# An antibody Fv against a Clostridium multicopper oxidase domain

The starting design was an antibody Fv set against a multicopper oxidase domain-containing protein from Clostridium, with both chains touching the target. All structures and effects described here came from computational prediction and may not reflect real binding.

Target sequence: MTKVTYNLTFKMPHFNFFTMNGKCYPSTDPLEVCYGDTVKVRFCNIQIHHHPIHLHGHQFKVVGADGFPIRKETQIYKNTILVASEETWAIEFIAKNPGIWPMHCHMPHHVTNNAAPGVGGMFTTVNYIDK

Starting design: VH: EVQLQESGPSLVKPSQTLSLTCSVTGDSITDDFWSWIRKFPGNKLEYMGYILLEGFFYYHPSLKSRISITRDTSKNQYYLQLNSVTTEDTATYYCASQNNLVWGAGTTVTVSS VL: DIVLTQSPATLSVTPGDSVSLSCRASQSSRGLRHWYQQKSHESPRLLIKYLSTLESGIPSRFSGSGSGTDFTLSINSVETEDFGMYFCQQNYGHGLTFGGGTKLEIK

The two are predicted to dock like this:
Amino acid sequence: MTKVTYNLTFKMPHFNFFTMNGKCYPSTDPLEVCYGDTVKVRFCNIQIHHHPIHLHGHQFKVVGADGFPIRKETQIYKNTILVASEETWAIEFIAKNPGIWPMHCHMPHHVTNNAAPGVGGMFTTVNYIDK
Amino acid sequence: EVQLQESGPSLVKPSQTLSLTCSVTGDSITDDFWSWIRKFPGNKLEYMGYILLEGFFYYHPSLKSRISITRDTSKNQYYLQLNSVTTEDTATYYCASQNNLVWGAGTTVTVSS
Amino acid sequence: DIVLTQSPATLSVTPGDSVSLSCRASQSSRGLRHWYQQKSHESPRLLIKYLSTLESGIPSRFSGSGSGTDFTLSINSVETEDFGMYFCQQNYGHGLTFGGGTKLEIK
């Protein structure tokens, strides 16, 4: 069992370009995981928009807020977390559902490339890989 | 146990639109890359594209001006439309679930006058 | 896009022979890799999932392996029921990527 950590910074470097780590889908980097990994994802929102981040195929625990750990007794399972402007959050899930699973902002306008048809913007995937 | 079944016409005339339906049982069509794949005479497979949600789709660049993939969650179905067909679009068409690793039985479509 | 190249295109063997079918990816992505068998007029049948995991109900004479850009389906002691088409597949990025297929036929 491996523990992996991914950092996703949300920023809008140009009008109507909503990014993860400065990239728009399909150029966003997938979160590559192996079955059984403990996966931690840190979100850092440095833009003015609030982003509800949704993860498919898994539920996660919210384990940190603005750099502070959340006590285990108060951690709950969710599939969506709101990351408000200027906030950081940390989530954790166990990779037990092989496949390719979207992780994206649930605001439709934020998952386009300048409003073009098809998936873009603040969209990435959790990609299970072979060992 | 997820099952997929294609339905639609077996014969389409050139320049017309090919329309196929995939009916899904055993799973909801809300959490996967619901795909269309075709197999040409000669056994070559071509990935055509997927739908995830409304507005969340991908079309292979070679088809993107002609293809549309849509869904209807109330019927648990998703659809392929391929415009302006030619005889080169003659193939067996499959719907498939990426994450369940399941294919439909396939439907053969012939494009001819 | 990742291209999967299968070799050989056709493999002619006698029942009882042991064979290996090759699939090579155009770039190192290590997405989930699967092998399917398809007989005439049937849907593809999953044999090996996740590079080396045997699907339930598939005979143990089938096995999968690989490293880097290359992955292999092996059949130990081919049986008459094994003749047909074999496809490799990889799930990564924008969808499904397929090999061109290997036809396993009786010599």

H: and L: mark the binder's heavy and light chains, and unprefixed residues belong to the target. Numbering runs sequentially along each chain, without an antibody numbering scheme.

H:Phe33 and H:Asn99 met the strand carrying Ile100 to Pro102, and H:Asp31 hydrogen-bonded to His56. CDR-H2 lay across Phe123 and the Pro117 to Val119 loop. CDR-L1 covered Gly99 and Tyr128 to Asp130, while CDR-L3 reached Tyr25, Pro26 and Glu32. Each mutant was compared with the parent, the best design up to that point.

## CDR-L3, CDR-L1 and the heavy-chain loops

The L:p.Gly93Val replacement was predicted to spare affinity for the target. The glycine had only grazed Tyr25, Ile100 and Asn127, whereas valine rested against Pro30. There appeared to be room for a small branched side chain, but little reward, and the parent was kept.

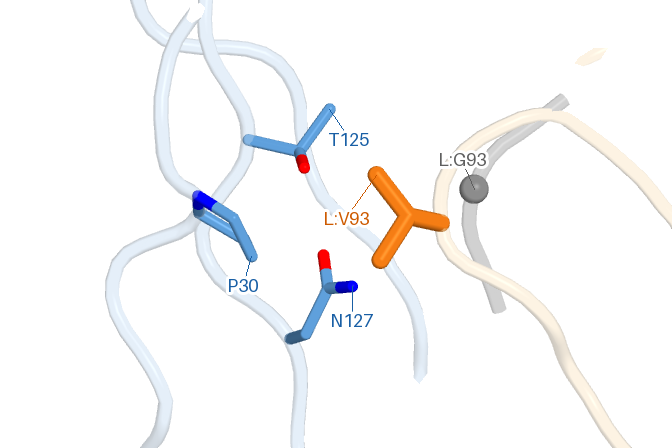
L:p.Gly93Val near Pro30, Thr125 and Asn127, with the old side chain in gray, the new one in orange and target residues in blue. Only one of the repeated predictions is pictured each time, with dashes for its possible hydrogen bonds; the text counts only contacts that most of the models share.

With H:p.Phe33Ile/L:p.Gly93Asp, the binder likely ranked below the parent. The phenylalanine had spanned Ile100 and Pro102, but isoleucine reached only Ile100, and the H:Asp31 bond to His56 disappeared. L:Asp93 brought a charge to the edge of nonpolar Ile100. Either replacement could have been responsible.

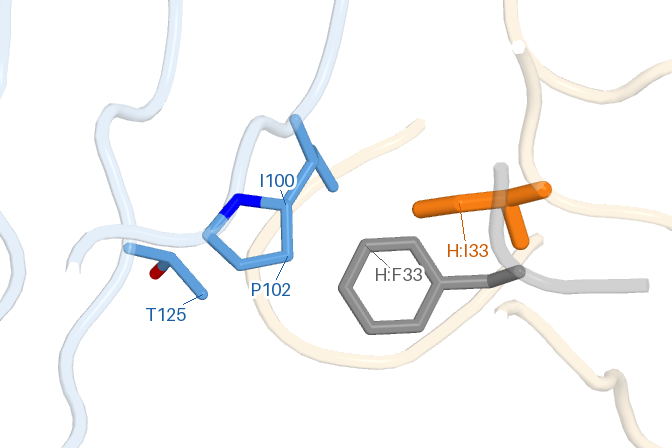
H:p.Phe33Ile with Ile100, Pro102 and Thr125.

L:p.Ser29Lys left predicted binding as it was. Neither serine nor lysine made lasting contact with the target, so the added charge presumably had no partner. A hydrogen bond appeared between H:Tyr50 and Tyr25, but the mutant was not carried forward.

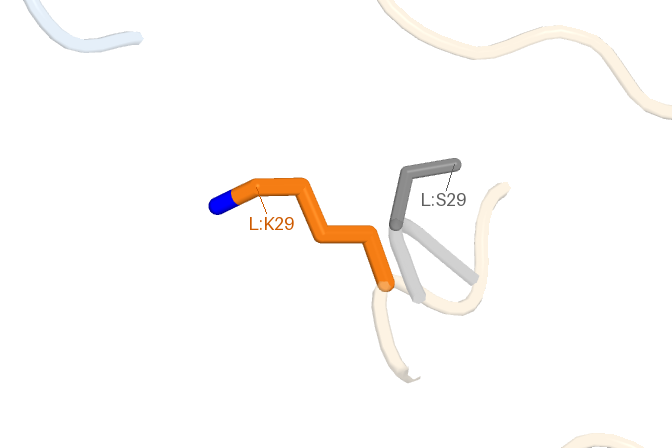
L:p.Ser29Lys, with no target residue near enough to be drawn.

For H:p.Leu52Gly, modelled binding got worse. Leucine had filled the space against Pro102 and Phe123, and glycine touched neither. H:Leu53 picked up Pro102, but H:Phe33 lost Ile100 and H:Asp31 lost its bond to His56. The leucine probably both covered a hydrophobic patch and steadied its neighbours.

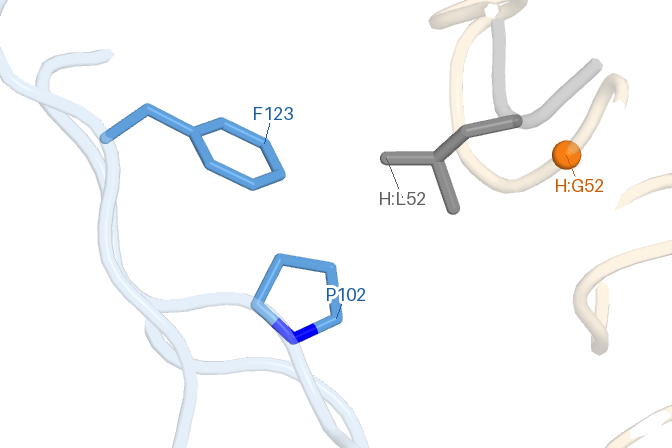
H:p.Leu52Gly with Pro102 and Phe123.

The H:p.Asp31Gly/H:p.Phe33Tyr pair was expected to preserve affinity. Glycine gave up the hydrogen bond to His56 and only brushed Trp101, while tyrosine kept an aromatic ring on Ile100 and Pro102. Both replacements may have been harmless, or their effects may have cancelled. The parent stayed.

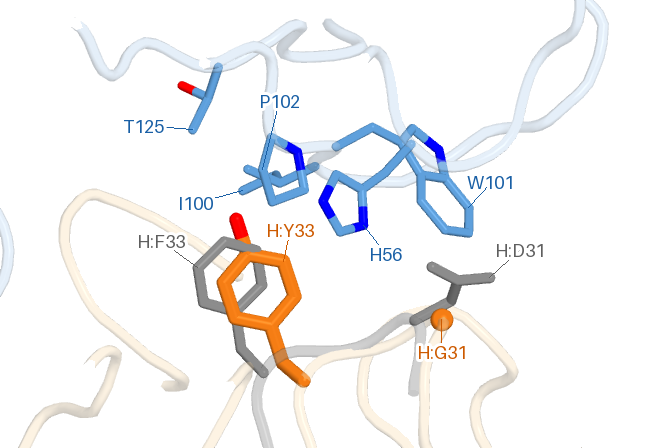
H:p.Asp31Gly/H:p.Phe33Tyr with His56, Ile100, Trp101 and Pro102.

## The light-chain loops and the tip of CDR-H2

With L:p.Tyr92Asp, the binder likely ranked above the parent. The tyrosine had hydrogen-bonded to Glu32, whereas the aspartate bonded through its own backbone to Asn127. L:Arg30 now formed a salt bridge with Glu32, and L:Leu32 gained Ile100 as L:Asn91 let it go. Removing the bulky ring may have let these loops settle closer. This mutant became the parent.

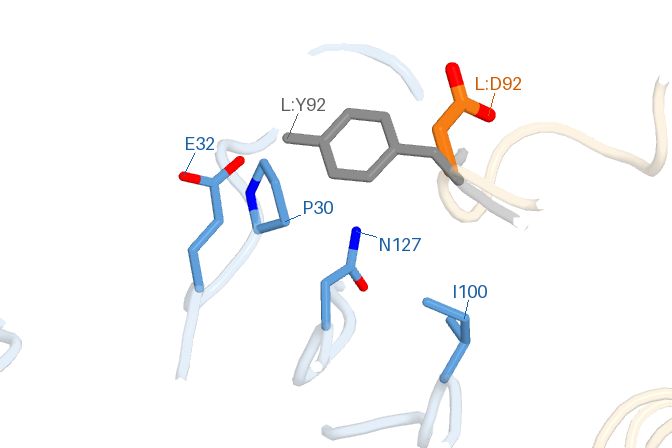
L:p.Tyr92Asp with Pro30, Glu32, Ile100 and Asn127.

L:p.Leu51Ala/L:p.Asp92Tyr weakened predicted binding. The restored tyrosine lacked the backbone bond to Asn127 and only skimmed Glu32, while alanine kept little of the leucine's contact with Asp130. The decline was consistent with undoing the previous gain, though the shorter side chain at L:51 may have contributed.

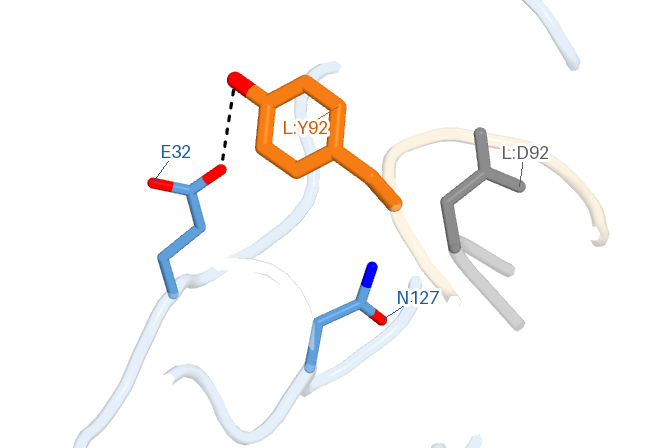
L:p.Asp92Tyr with Glu32 and Asn127.

For H:p.Phe56Leu/L:p.Tyr50Thr, computed binding stayed about where it was. Leucine retained Val111 and Val119 but gave up the phenylalanine's contacts with His104, Pro108 and Phe123. Threonine lost Pro98 and lay just within reach of Asp130. The contacts did not explain why these losses cost so little, and neither replacement was kept.

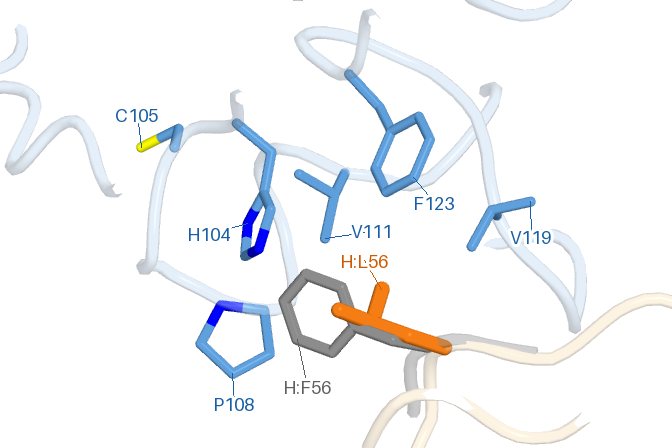
H:p.Phe56Leu with His104, Pro108, Val111, Val119 and Phe123.

The L:p.Leu32Glu replacement was predicted to compromise affinity severely. Leucine had nestled among Gly99, Ile100 and Tyr128. Glutamate kept Gly99 and Ile100 and even hydrogen-bonded to the Ile100 backbone, but it lost Tyr128, and H:Phe56 left Phe123. That bond probably could not repay the cost of stripping water from a carboxylate at a largely nonpolar site.

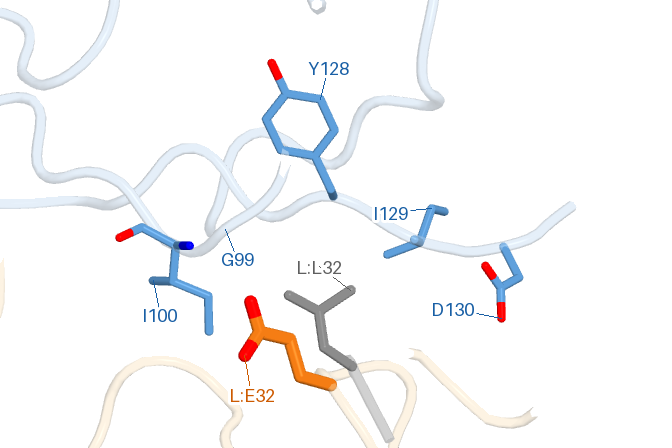
L:p.Leu32Glu with Gly99, Ile100 and Tyr128 to Asp130.

With L:p.Leu32Val/L:p.Tyr50Ile, the binder likely ranked far below the parent. The complex could not be modelled reliably, so the new contacts were unknown. The original residues had together covered Pro98 to Ile100 and Tyr128. Shorter, beta-branched side chains might have fitted that surface poorly, but their effects could not be separated.

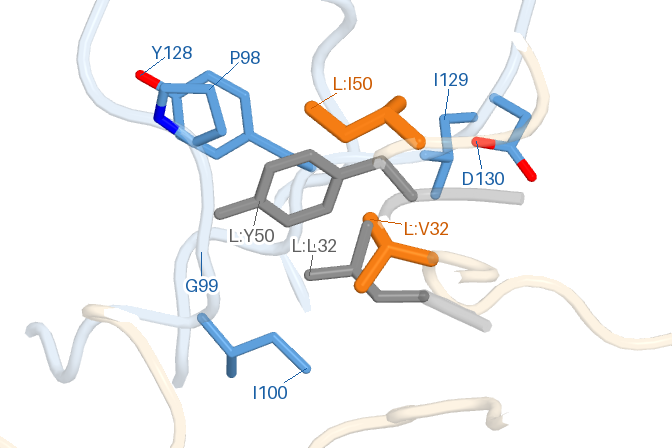
L:p.Leu32Val/L:p.Tyr50Ile with Pro98 to Ile100 and Tyr128 to Asp130.

## CDR-H2 and the surrounding loops

H:p.Phe33Tyr/H:p.Tyr50Phe greatly strengthened predicted binding. H:Tyr33 kept the ring contacts with Ile100 and Pro102 and added a hydrogen bond to the Ile100 backbone. H:Tyr50 had lightly touched Tyr25, Val119 and Phe123, while H:Phe50 stood clear. Nearby, H:Glu54 gained a hydrogen bond to His56.

Because H:Tyr33 had given no net gain alongside H:Gly31, the benefit could not be assigned to its hydroxyl alone. Both replacements entered the new parent.

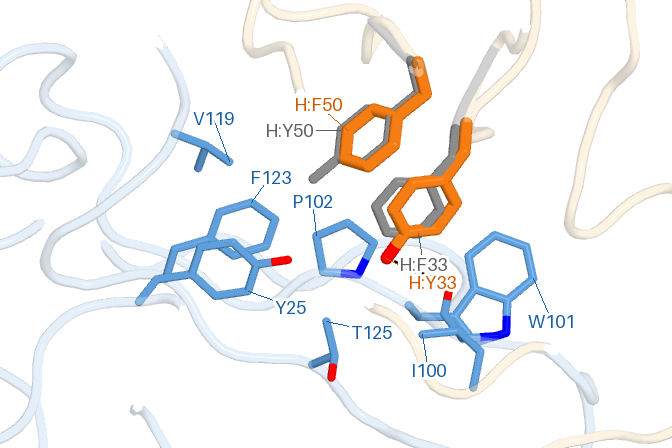
H:p.Phe33Tyr/H:p.Tyr50Phe with Tyr25, Ile100, Pro102, Val119 and Phe123.

For H:p.Leu53Phe/L:p.Asp92Thr, modelled binding got worse. H:Leu53 had made no stable contact, and phenylalanine reached His104, but H:Phe56 lost that residue. Threonine lacked the backbone bond to Asn127. The bonds from H:Glu54 to His56 and from H:Phe57 to Val119 also disappeared, so the cost could have arisen in either chain.

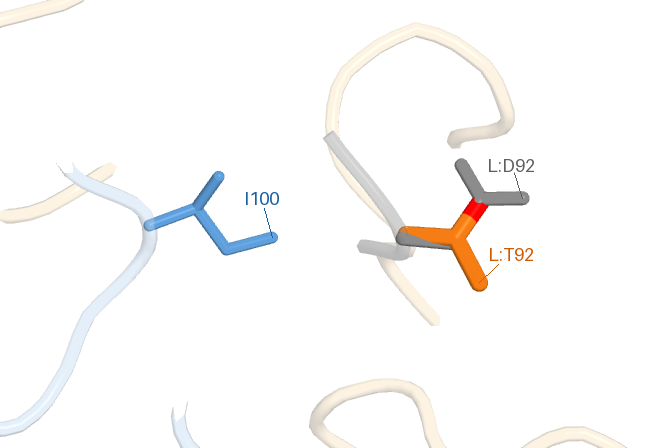
L:p.Asp92Thr with Ile100.

The H:p.Leu53Phe/L:p.Gly93Pro pair was expected to reduce affinity sharply. Here H:Phe53 stayed off the target, and the same H:Glu54 and H:Phe57 bonds were lost. L:Gly93 had been bonding to Tyr25 through its backbone, and proline lost that contact. With no amide hydrogen and a constrained backbone, proline may have suited this loop poorly.

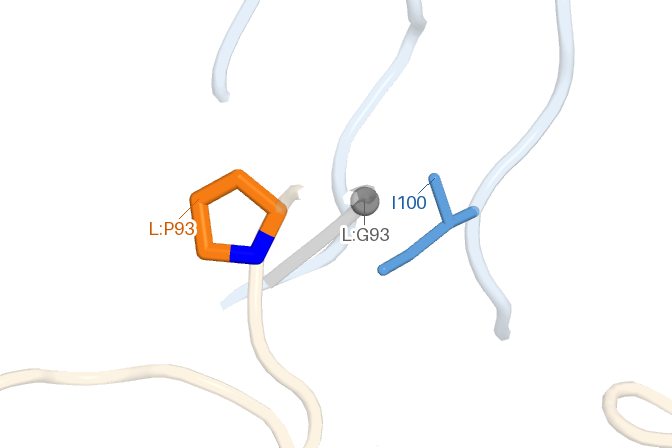
L:p.Gly93Pro with Ile100.

With H:p.Leu53Phe/L:p.His94Gln, the binder likely ranked below the parent. The histidine ring had lain against Tyr25 and Pro26, whereas flexible glutamine only grazed Pro26. H:Phe53 leaned on His56, while H:Glu54 lost its bond to His56 and H:Asp31 its bond to the Gly57 backbone. Either set of losses could have accounted for the decline.

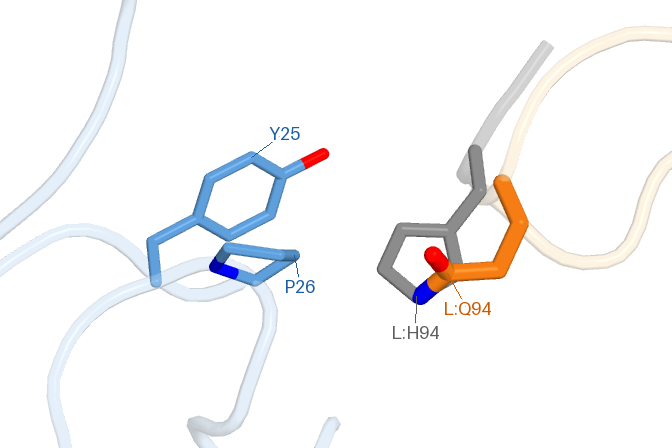
L:p.His94Gln with Tyr25 and Pro26.

H:p.Asp31Asn/H:p.Leu53Phe strengthened predicted binding. Asparagine kept the aspartate's hydrogen bond to the Gly57 backbone, settled against that glycine and bonded to His56 through its own backbone. A neutral amide, able to donate as well as accept hydrogen bonds, may have fitted this loop better.

H:Phe53 made no lasting contact, but H:Glu54 kept His56 and added a bond to His104, while H:Tyr33 lost its bond to Ile100. Neither replacement was tested alone, and both passed into the new parent.

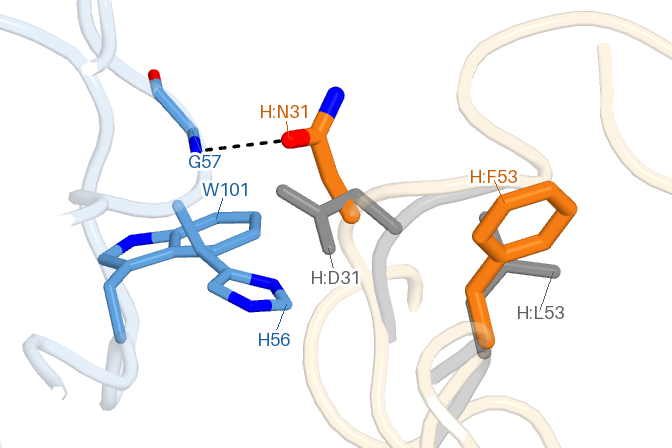
H:p.Asp31Asn/H:p.Leu53Phe with His56, Gly57 and Trp101.

For H:p.Tyr33Asn/L:p.Leu32Glu, computed binding got worse. Asparagine retained the tyrosine's contact with Pro102 and bonded to the Ile100 backbone. Glutamate bonded to the Gly99 backbone but again lost Tyr128, while L:Arg30 gained a salt bridge to Asp29 and left Ile129. The new polar contacts apparently did not make up for the lost nonpolar surface, and the parent stayed.

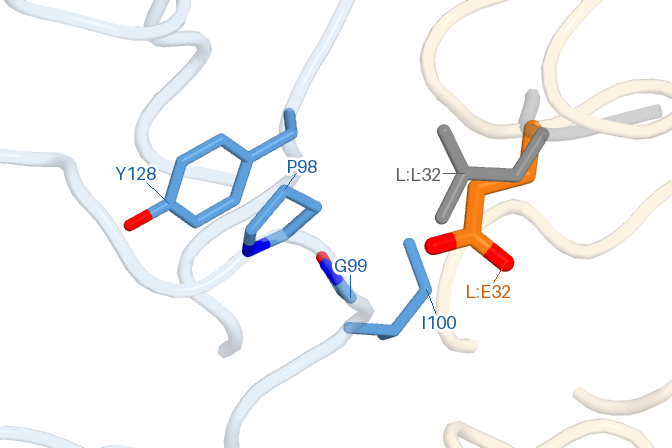
L:p.Leu32Glu with Pro98, Gly99, Ile100 and Tyr128.

## The complete interface

The best design carried H:p.Asp31Asn/H:p.Phe33Tyr/H:p.Tyr50Phe/H:p.Leu53Phe/L:p.Tyr92Asp. It was predicted to bind far better than the start, and its interface was modelled with confidence.

Final design: VH: EVQLQESGPSLVKPSQTLSLTCSVTGDSITNDYWSWIRKFPGNKLEYMGFILFEGFFYYHPSLKSRISITRDTSKNQYYLQLNSVTTEDTATYYCASQNNLVWGAGTTVTVSS VL: DIVLTQSPATLSVTPGDSVSLSCRASQSSRGLRHWYQQKSHESPRLLIKYLSTLESGIPSRFSGSGSGTDFTLSINSVETEDFGMYFCQQNDGHGLTFGGGTKLEIK

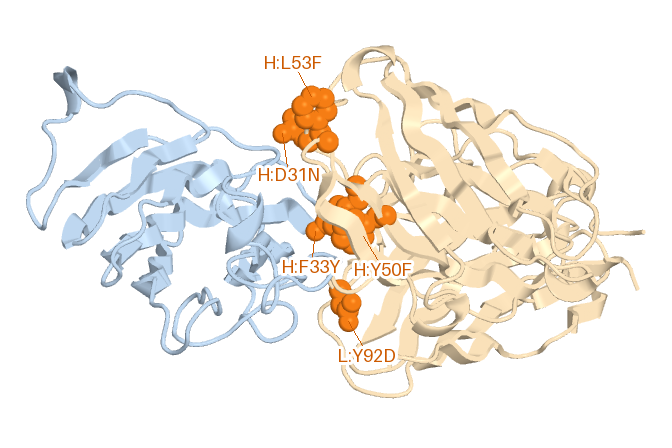
The final complex, with the target in pale blue, the binder in pale orange and side chains that differ from the start as orange spheres.

The predictions favored hydrophobic coverage around Gly99 to Pro102, with leucine at L:32 reaching Tyr128, leucine at H:52 against Pro102 and Phe123, and an aromatic ring at H:33. These had the strongest support at the two leucines, where single replacements lowered predicted binding. H:Phe56 covered Val111 and Val119, though leucine was tolerated there in a double mutant.

Around that centre, the favored design placed polar groups. H:Asn31 met His56 and Gly57, H:Glu54 met His56 and His104, and H:Asn99 bonded to the Ile100 backbone. L:Arg30 and L:Arg33 paired with Glu32 and Asp130. In CDR-L3, the models preferred aspartate to tyrosine at L:92, with backbone bonds from L:92 and L:93 to Asn127 and Tyr25 and a histidine at L:94 against Pro26. H:Phe50 and H:Phe53 came in only as parts of pairs and made no lasting target contact.

The predictions argued against a carboxylate at L:32 and glycine at H:52. Less directly, since these came only in combinations, they disfavored valine at L:32, proline at L:93 and loss of the ring at H:33 or L:94.